# Mutating a minibinder against a TonB family protein

The target is an energy transducer of the TonB family from Pseudomonadota, possibly a single domain of the full protein.

Target sequence: MGRYVGLLRPMIQQNLHVPAALRAMGLSGKATVEFEISPTGQLLWAKIIQPSPLSAVNRAALAAVKDGGFPPFLKKMPQRNTVFQIDVEVGAGSS

The site combines a helical stretch from Ala20 to Met25, the nearby loop residues Pro19 and Leu27, a loop carrying Pro53 and Leu54, and helical Ser55, Ala56 and Arg59. Much of this surface is nonpolar, though it includes a hydroxyl at Ser55 and positive charges at Arg23 and Arg59.

The starting binder is a 76-residue helical miniprotein: SNPLAILAQDFSEDEFNEIMDEIVEILRELGGGGDDDPDVNKLIVKILKKMAKHFSPQDQKHFEKYLKKWLKKKKQ

Modelled complex:
Amino acid sequence: MGRYVGLLRPMIQQNLHVPAALRAMGLSGKATVEFEISPTGQLLWAKIIQPSPLSAVNRAALAAVKDGGFPPFLKKMPQRNTVFQIDVEVGAGSS
Amino acid sequence: SNPLAILAQDFSEDEFNEIMDEIVEILRELGGGGDDDPDVNKLIVKILKKMAKHFSPQDQKHFEKYLKKWLKKKKQ
């Protein structure tokens, strides 16, 4: 569901805490996180499926998803636990 | 404008050590190595000291105090 994912992406990006080391070095990276959410917005699990070569990026990306307070599913969505994949960009120059 | 100025901030010793550990980890990963190499650590410290020379005298003192403590913690 593209509309619900569009809500998730900015929420995850707002939870993102860019590690001080990445900021200090002017570095950024991207990791793809796979996670499952219940219809009420409860996170069930999260894992990295496409890692950055930088461990600091992977840790920050995973933490941003795990700290997410996700909204309930939209009424038109199937009301079943659903797996999502989102690219999380981490760093001083993220975009 | 100096990206290392974050290391001159009023961090606790523990916060400084965590940031230094991450910087060293990143430098190892960029260099293709996975293992802790004392010679790489010494080179990193030398580079960081050179860049810190542009800090104010007080910021230099703060940075070097914690850098010495971090180095002692890594010495075996």
């Amino acid at each position: 569901m593209g509309r619900y994912v569009g809500l998730l992406r900015p929420m995850i990006q707002q939870n993102l805490h860019v590690p001080a080391a990445l900021r200090a070095m002017g570095l950024s990276g991207k990791a793809t996180v796979e996670f499952e959410i219940s219809p009420t917005g409860q996170l069930l699990w999260a894992k990295i499926i496409q890692p950055s070569p930088l461990s600091a990026v992977n840790r920050a990306a995973l933490a941003a998803v795990k700290d997410g307070g996700f909204p309930p599913f939209l009424k038109k969505m199937p009301q079943r636990n659903t797996v999502f994949q989102i690219d999380v960009e981490v760093g001083a120059g993220s975009s | 404008s100096n990206p290392l100025a974050i290391l001159a901030q009023d961090f606790s010793e523990d916060e400084f050590n965590e940031i230094m550990d991450e910087i060293v980890e990143i430098l190892r990963e960029l260099g293709g190595g996975g293992d802790d190499d004392p010679d790489v650590n010494k080179l990193i410290v030398k580079i960081l000291k050179k860049m810190a020379k542009h800090f104010s005298p007080q910021d230099q003192k703060h940075f070097e105090k914690y850098l010495k403590k971090w180095l002692k913690k890594k010495k075996q």

Every structure and outcome here is a computed prediction, and nothing has been measured in the lab. Each trial mutates the current lead, the best design so far.

## Trial 1: Pro3 to Tyr, Glu22 to Ile

These mutations probably leave the binder holding the target about as tightly as the starting design, which remains the lead.

In the binder's first helix, position 3 moves from the target's Ala24 to its Met25. In the second, Glu22 gives up a salt bridge with the target's Arg59, and isoleucine instead packs against Ala21, Leu22 and Met25. Nonpolar contact may offset the lost charge pair, but the binder also docks differently, so this is no simple swap.

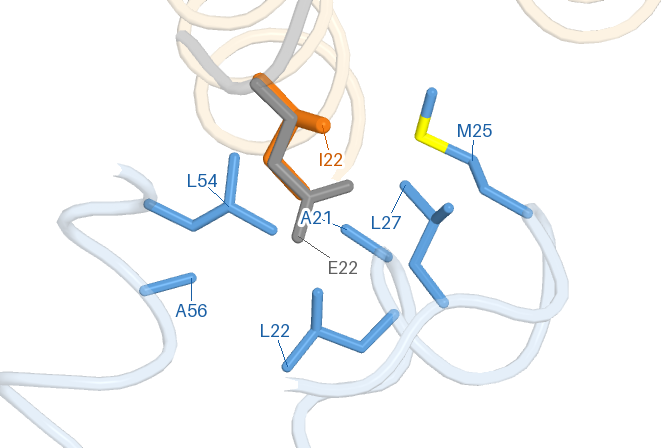
Glu22 to Ile near the target's Ala21, Leu22 and Met25, with the old binder laid onto the new pose, the old side chain gray, the new one orange and target residues blue. In every panel, a dashed line is a polar contact in that particular model; the description keeps to bonds found in a majority of the models.

## Trial 2: Pro3 to Val, Ile6 to Ser, Glu22 to Ala

In the modelled complex, this variant binds less favorably than the current lead and is set aside.

The binder's Pro3 and Ile6 normally cover the target's Ala24, while Glu22 pairs with Arg59. Serine offers little nonpolar surface and alanine has no charge, so both helices may lose their grip. The variant has no reliable pose to confirm this.

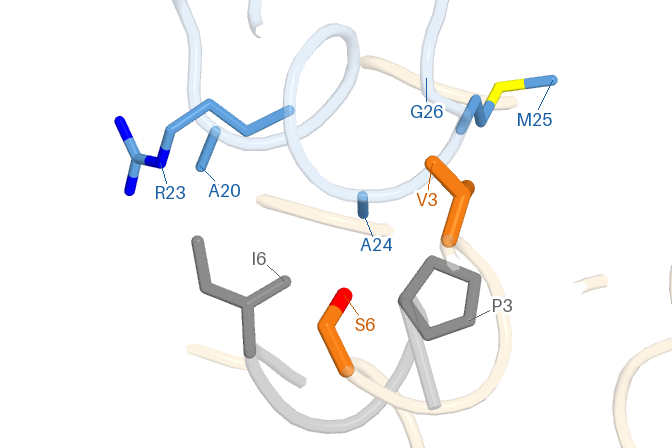
Pro3 to Val and Ile6 to Ser, with the target's Ala20 and Arg23 through Gly26.

## Trial 3: Ile26 to Ser, Leu27 to Tyr, Leu30 to Phe

Given these mutations, expected binding is greatly diminished, and the lead stands.

All three sit in the binder's second helix. Ile26 nestles among the target's Ala21, Leu22, Met25 and Ala56, while Leu27 meets Met25 and Leu30 meets Leu54. The new placement is uncertain. A small polar serine in so greasy a spot is a natural suspect, although the two rings could contribute.

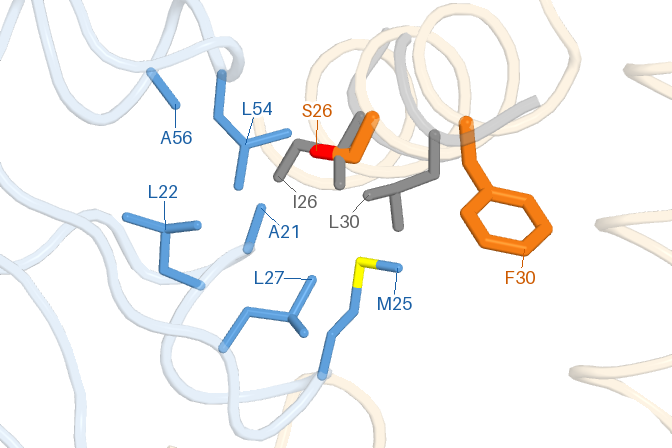
Ile26 to Ser and Leu30 to Phe, laid onto the earlier pose near the target's Leu22, Met25 and Leu54.

## Trial 4: Ile26 to Met, Glu29 to Thr

This variant is one to drop, as it is predicted to bind worse than the current lead.

The binder's Glu29 lies against the target's Leu54 and Ser55, hydrogen bonding to the serine and its backbone. Threonine may be too short to do likewise, and methionine is more flexible than the branched Ile26. With no trustworthy pose, either could be responsible.

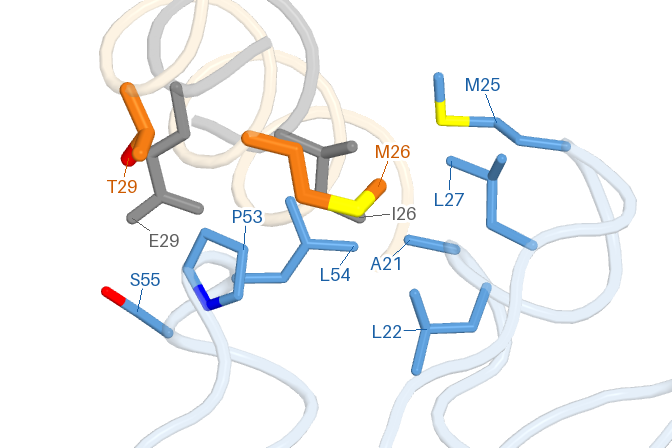
Ile26 to Met and Glu29 to Thr, laid onto the earlier pose near the target's Met25, Leu54 and Ser55.

## Trial 5: Ile19 to Val, Glu25 to Lys, Ile26 to Leu

Against the target, this form is predicted to perform worse than the current lead, so it goes no further.

The binder's Ile19 touches the target's Ala20, and Glu25 forms a salt bridge with Arg59. Lysine would put like charges together, while valine and leucine reshape the nonpolar face. Repulsion is plausible, but no dependable complex emerges to show it.

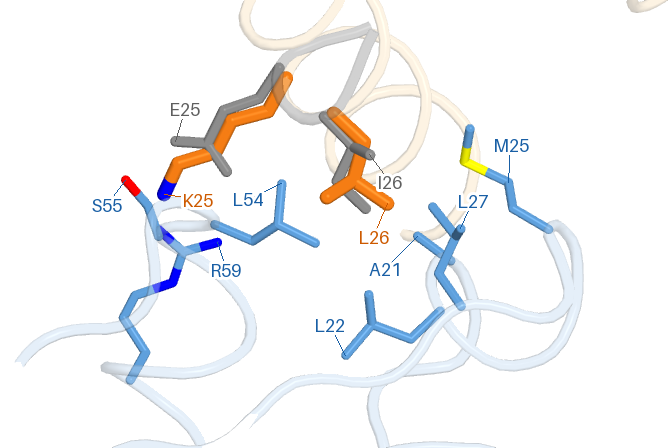
Ile26 to Leu and Glu25 to Lys, laid onto the earlier pose near the target's Leu22, Met25 and Arg59.

## Trial 6: Leu4 to Phe, Ile26 to Leu, Glu29 to Leu

These changes probably loosen binding, and the starting design stays in front.

The binder's Leu4 only grazes the target's Ala24, whereas Glu29 makes hydrogen bonds to Ser55 that a leucine side chain cannot. Again the pose is unresolved. Every variant replacing Ile26 has fallen behind, hinting that its shape matters, though it has never been changed alone.

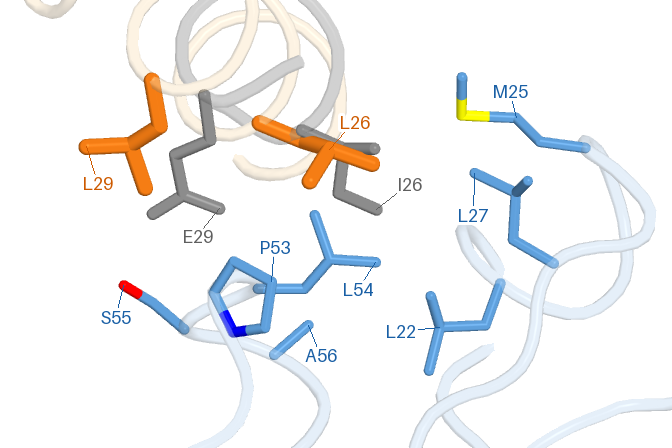
Ile26 to Leu and Glu29 to Leu, laid onto the earlier pose near the target's Met25, Leu54 and Ser55.

## Trial 7: Ile19 to Thr, Leu27 to Phe

In the modelled complex, this variant binds more favorably than the current lead and takes its place.

Where the binder's Ile19 met the target's Ala20, threonine meets both Ala20 and Ala21. Phe27 keeps leucine's contact with Met25, and the binder's loop residue Phe11 now reaches Ala20. A smaller residue at 19 may let the binder settle closer to the alanines, although valine there did not rescue trial 5 and Phe27 may share the credit.

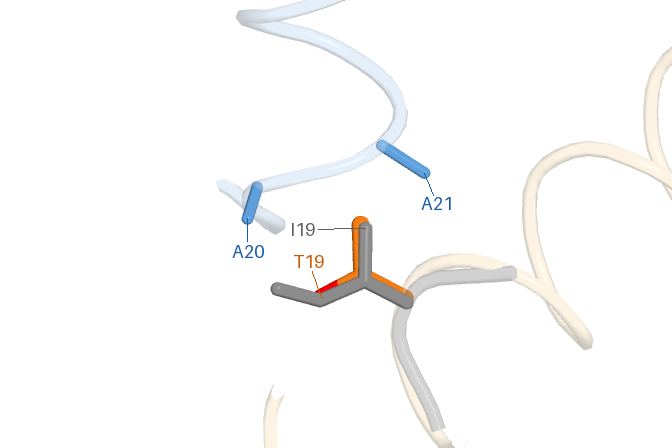
Ile19 to Thr beside the target's Ala20 and Ala21.

## Trial 8: Ile23 to Leu, Phe27 to Leu, Asp59 to Asn

Given these mutations, expected binding is essentially unaltered, and the lead is retained.

The binder's Leu23 covers the target's Ala21 and Met25 as isoleucine did, and position 27 stays on Met25. Binder Leu7 gains contact with Ala24. The binder's own residue 59, in its fourth helix, stays off the interface. The ring at 27 therefore looks dispensable here.

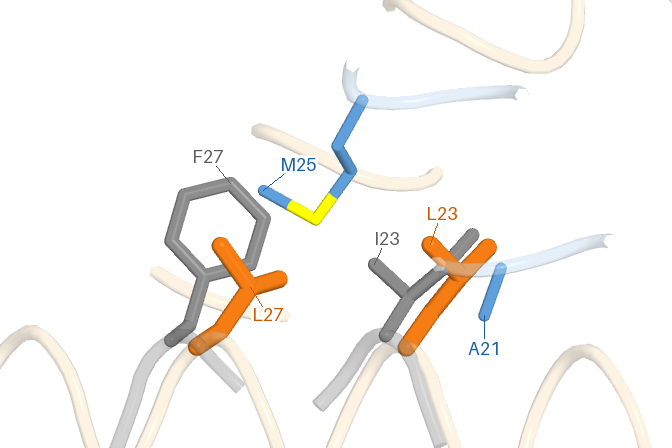
Ile23 to Leu and Phe27 to Leu beside the target's Ala21 and Met25.

## Trial 9: Ile23 to Leu, Glu29 to Phe

This pair is a drop, with far worse predicted binding than the current lead.

The binder's Ile23 sat on the target's Ala21 and Met25, and Glu29 hydrogen bonded to Ser55. A phenyl ring cannot supply those bonds, and no convincing pose appears. Since Leu23 was just tolerated, Phe29 may fit poorly with this particular set of neighbors.

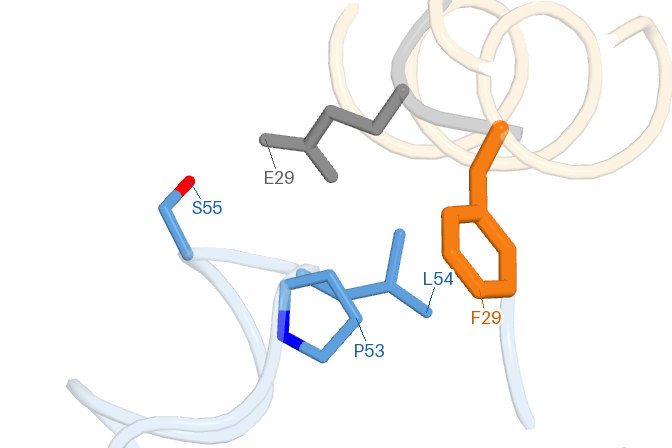
Glu29 to Phe with the target's Pro53, Leu54 and Ser55.

## Trial 10: Pro3 to Met, Ile6 to Tyr, Leu30 to Trp

Against the target, this form is expected to perform far worse than the current lead and is discarded.

In the lead, the binder's Pro3 rests on the target's Ala24, Ile6 on Ala20 and Arg23, and Leu30 on Leu54. All three replacements are larger and may crowd the interface, but the docking is too uncertain to locate a clash.

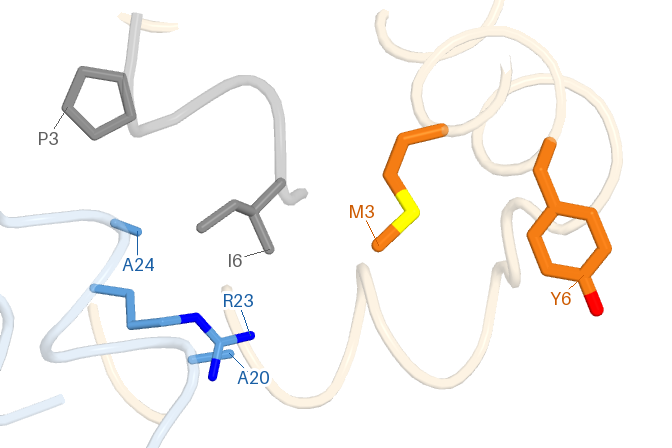
Pro3 to Met and Ile6 to Tyr, laid onto the earlier pose near the target's Ala20, Arg23 and Ala24.

## Trial 11: Glu22 to Asp, Phe27 to Leu, Glu29 to Phe

Together these probably tighten binding, and all three carry forward into a new lead.

The binder's shorter Asp22 keeps the salt bridge with the target's Arg59 and adds contact with Ala56. Phe29 trades the Ser55 hydrogen bonds for packing on Pro53 and Leu54, nonpolar partners that suit a ring. Leu27 stays on Met25.

Elsewhere in the binder, Glu18 takes over Glu25's bridge to Arg59, Leu7 reaches Ala24, and Leu30 eases off Leu54. Phe29 also featured in trial 9, so its value seems to depend on context. Perhaps Asp22 or Leu27 lets the helix shift to accommodate it.

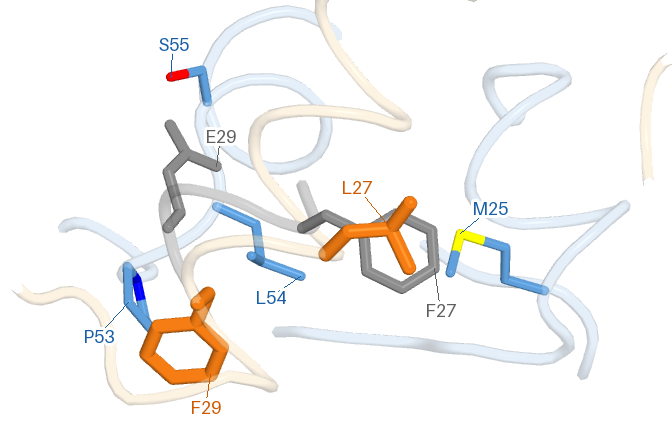
Glu29 to Phe and Phe27 to Leu with the target's Met25, Pro53, Leu54 and Ser55.

## Trial 12: Pro3 to Trp, Phe11 to Ser, Met51 to Tyr

In the modelled complex, this variant binds less favorably than the current lead and is not kept.

The binder's Trp3 extends proline's contact with the target's Ala24 to Met25 and hydrogen bonds to the Ala24 backbone. Ile6 also picks up Ala20. However, Ser11 loses Phe11's hold on Ala20, Tyr51 loses a faint contact with Met25, and Leu4 and Leu7 leave Ala24. The scattered losses apparently outweigh the gains.

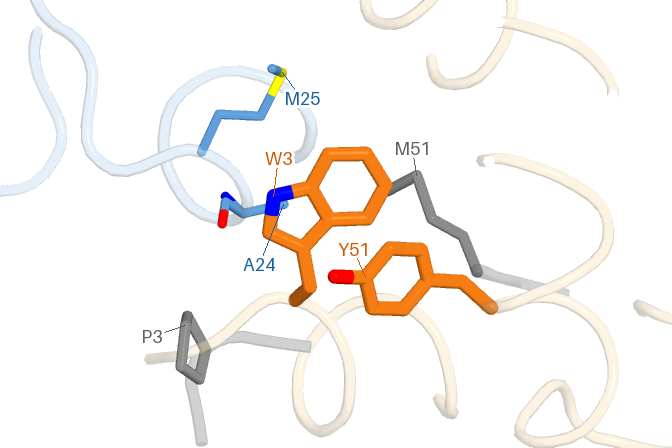
Pro3 to Trp and Met51 to Tyr near the target's Ala24 and Met25, with the old binder laid onto the new pose.

## Trial 13: Leu4 to Glu, Phe29 to Leu

Given this pair, expected binding falls steeply, leaving the lead unchanged.

The binder's Leu4 had been lying against the target's Ala24, whose methyl group offers a charged glutamate nothing to pair with. Leucine at 29 has less surface than phenylalanine for Pro53 and Leu54. Both could hurt, though no credible pose is available to check.

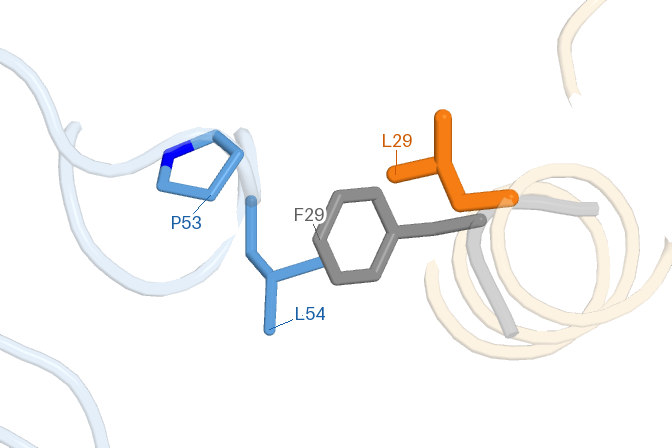
Phe29 to Leu, laid onto the earlier pose beside the target's Pro53 and Leu54.

## Trial 14: Pro3 to Asp, Phe29 to Thr

This variant is a drop, predicted to bind much worse than the current lead.

The binder's Asp3 merely brushes the target's Ala24, where proline sat snugly. Thr29 still touches Pro53 and Leu54, but with a much smaller side chain. Binder Glu18 loses its packing on Arg59, and Ile26 loses the target's Leu27. Keeping the same partners at 29 may count for little if less of them is covered.

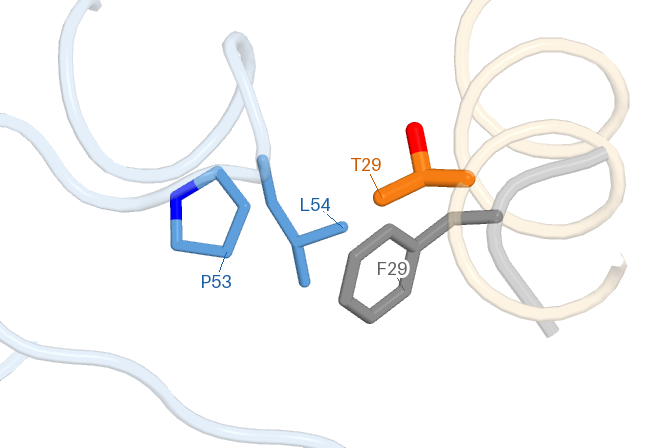
Phe29 to Thr beside the target's Pro53 and Leu54.

## Trial 15: Gly31 to Leu, Lys50 to Glu

Against the target, this form is predicted to perform better than the current lead, and it takes over.

Neither position, in the binder's second and third helices, makes lasting contact with the target before or after, so contacts do not explain the gain. Leucine favors helices more than glycine does and might steady the fold, while glutamate makes the binder more negative opposite a site bearing arginines.

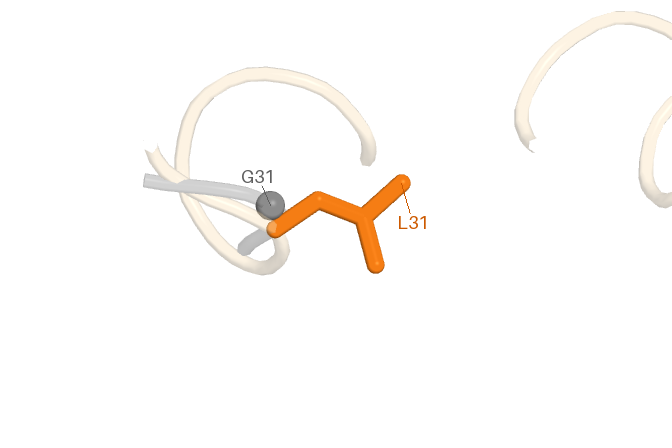
Gly31 to Leu, with no target residue close enough to draw.

## Trial 16: Ile23 to Leu, Leu43 to Glu, Ile47 to Arg

These mutations probably make binding tighter, and the variant becomes the lead.

The binder's Leu23 retains isoleucine's contacts with the target's Ala21 and Met25. Positions 43 and 47, in the third helix, remain off the interface, yet binder Met51 now packs on Met25 as Leu27 lets go. Glu43 and Arg47 are about a turn apart and could pair, perhaps repositioning that helix. Leu23 brought no gain in earlier combinations, so it cannot simply be credited here.

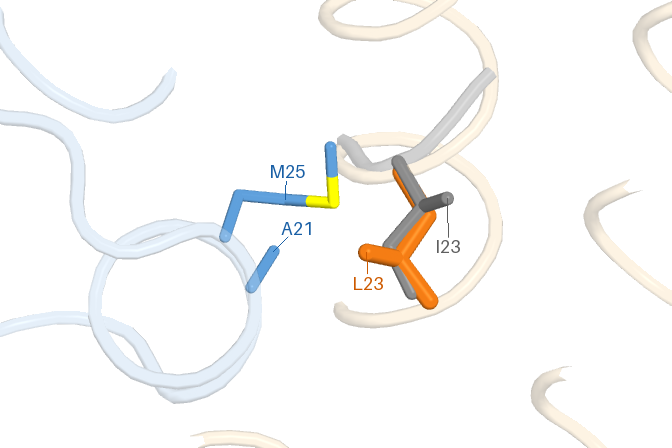
Ile23 to Leu beside the target's Ala21 and Met25.

## Trial 17: Pro3 to Ile, Leu7 to Ile, Leu30 to Phe

In the modelled complex, this variant binds far less favorably than the current lead and is rejected.

The binder's Pro3, Leu4 and Leu7 had all pressed on the target's Ala24. Now Ile3 only skims Ala24 and Met25, Ile7 and Leu4 pull away, and Asp22 loses Ala21. Phe30, replacing a leucine that hardly reached the target, packs on its Leu27, as does binder Ile26. That apparently fails to repay the loosened first helix.

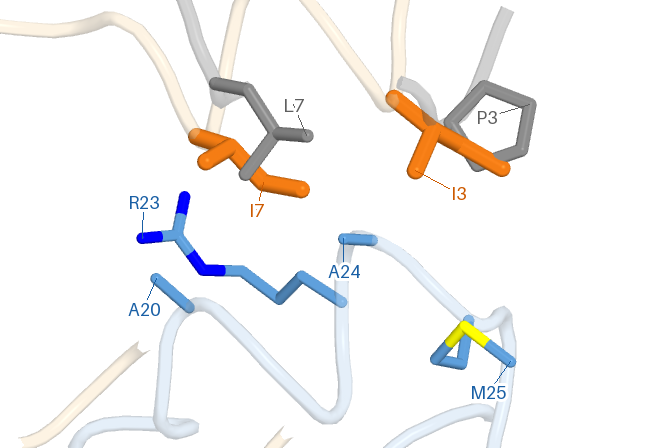
Pro3 to Ile and Leu7 to Ile near the target's Ala20, Arg23, Ala24 and Met25.

## Trial 18: Asp35 to Pro, Lys69 to Arg, Lys75 to Ala

Given these mutations, expected binding is about the same, so the lead stays.

Binder positions 35 and 75 lie in loops, and 69 is in the fourth helix. None engages the target steadily in either form, which fits the lack of effect.

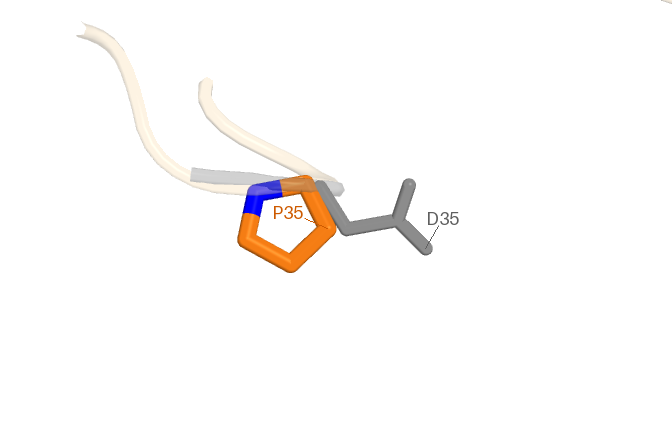
Asp35 to Pro, with no target residue near enough to show.

## The resulting design

The best design overall comes from trial 16: SNPLAILAQDFSEDEFNETMDDLVEILRFLLGGGDDDPDVNKEIVKRLKEMAKHFSPQDQKHFEKYLKKWLKKKKQ

It carries Thr19, Asp22, Leu23, Phe29, Leu31, Glu43, Arg47 and Glu50, with position 27 back at its original leucine. Its predicted binding is far better than the starting design's, and its interface is modelled with confidence.

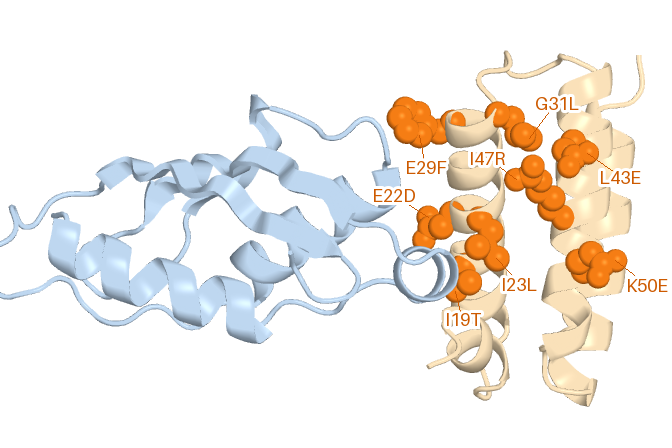
The whole final complex, with the target pale blue, the binder pale orange and side chains that differ from the start as orange spheres.

## What this target wants from a binder

The predictions favor a nonpolar cover over the target's Ala20 to Met25. The binder's Pro3, Leu4, Ile6 and Leu7 surround Ala24, Phe11 meets Ala20, and the small Thr19 meets Ala21. Leu23 and Met51 lie against Met25, while the branched Ile26 spans Ala21, Leu22, Met25 and Leu54.

Beside that patch, they favor acidic side chains. The binder's Glu18 and Asp22 pair with the target's Arg59, and Glu25 ends up hydrogen bonding to Ser55, as Glu29 once did. A ring at binder position 29 suits the target's Pro53 and Leu54, but it succeeded only when introduced with Asp22 and Leu27.

The predictions argue against replacing the binder's Ile26, shrinking Phe29 once it is in place, putting charges at 3 or 4, using lysine at 25, or adding an aromatic ring at 30. These warnings all come from combined mutations, so none is isolated. Positions away from the target also deserve attention, since changes to the supporting helices improved predicted binding without touching it.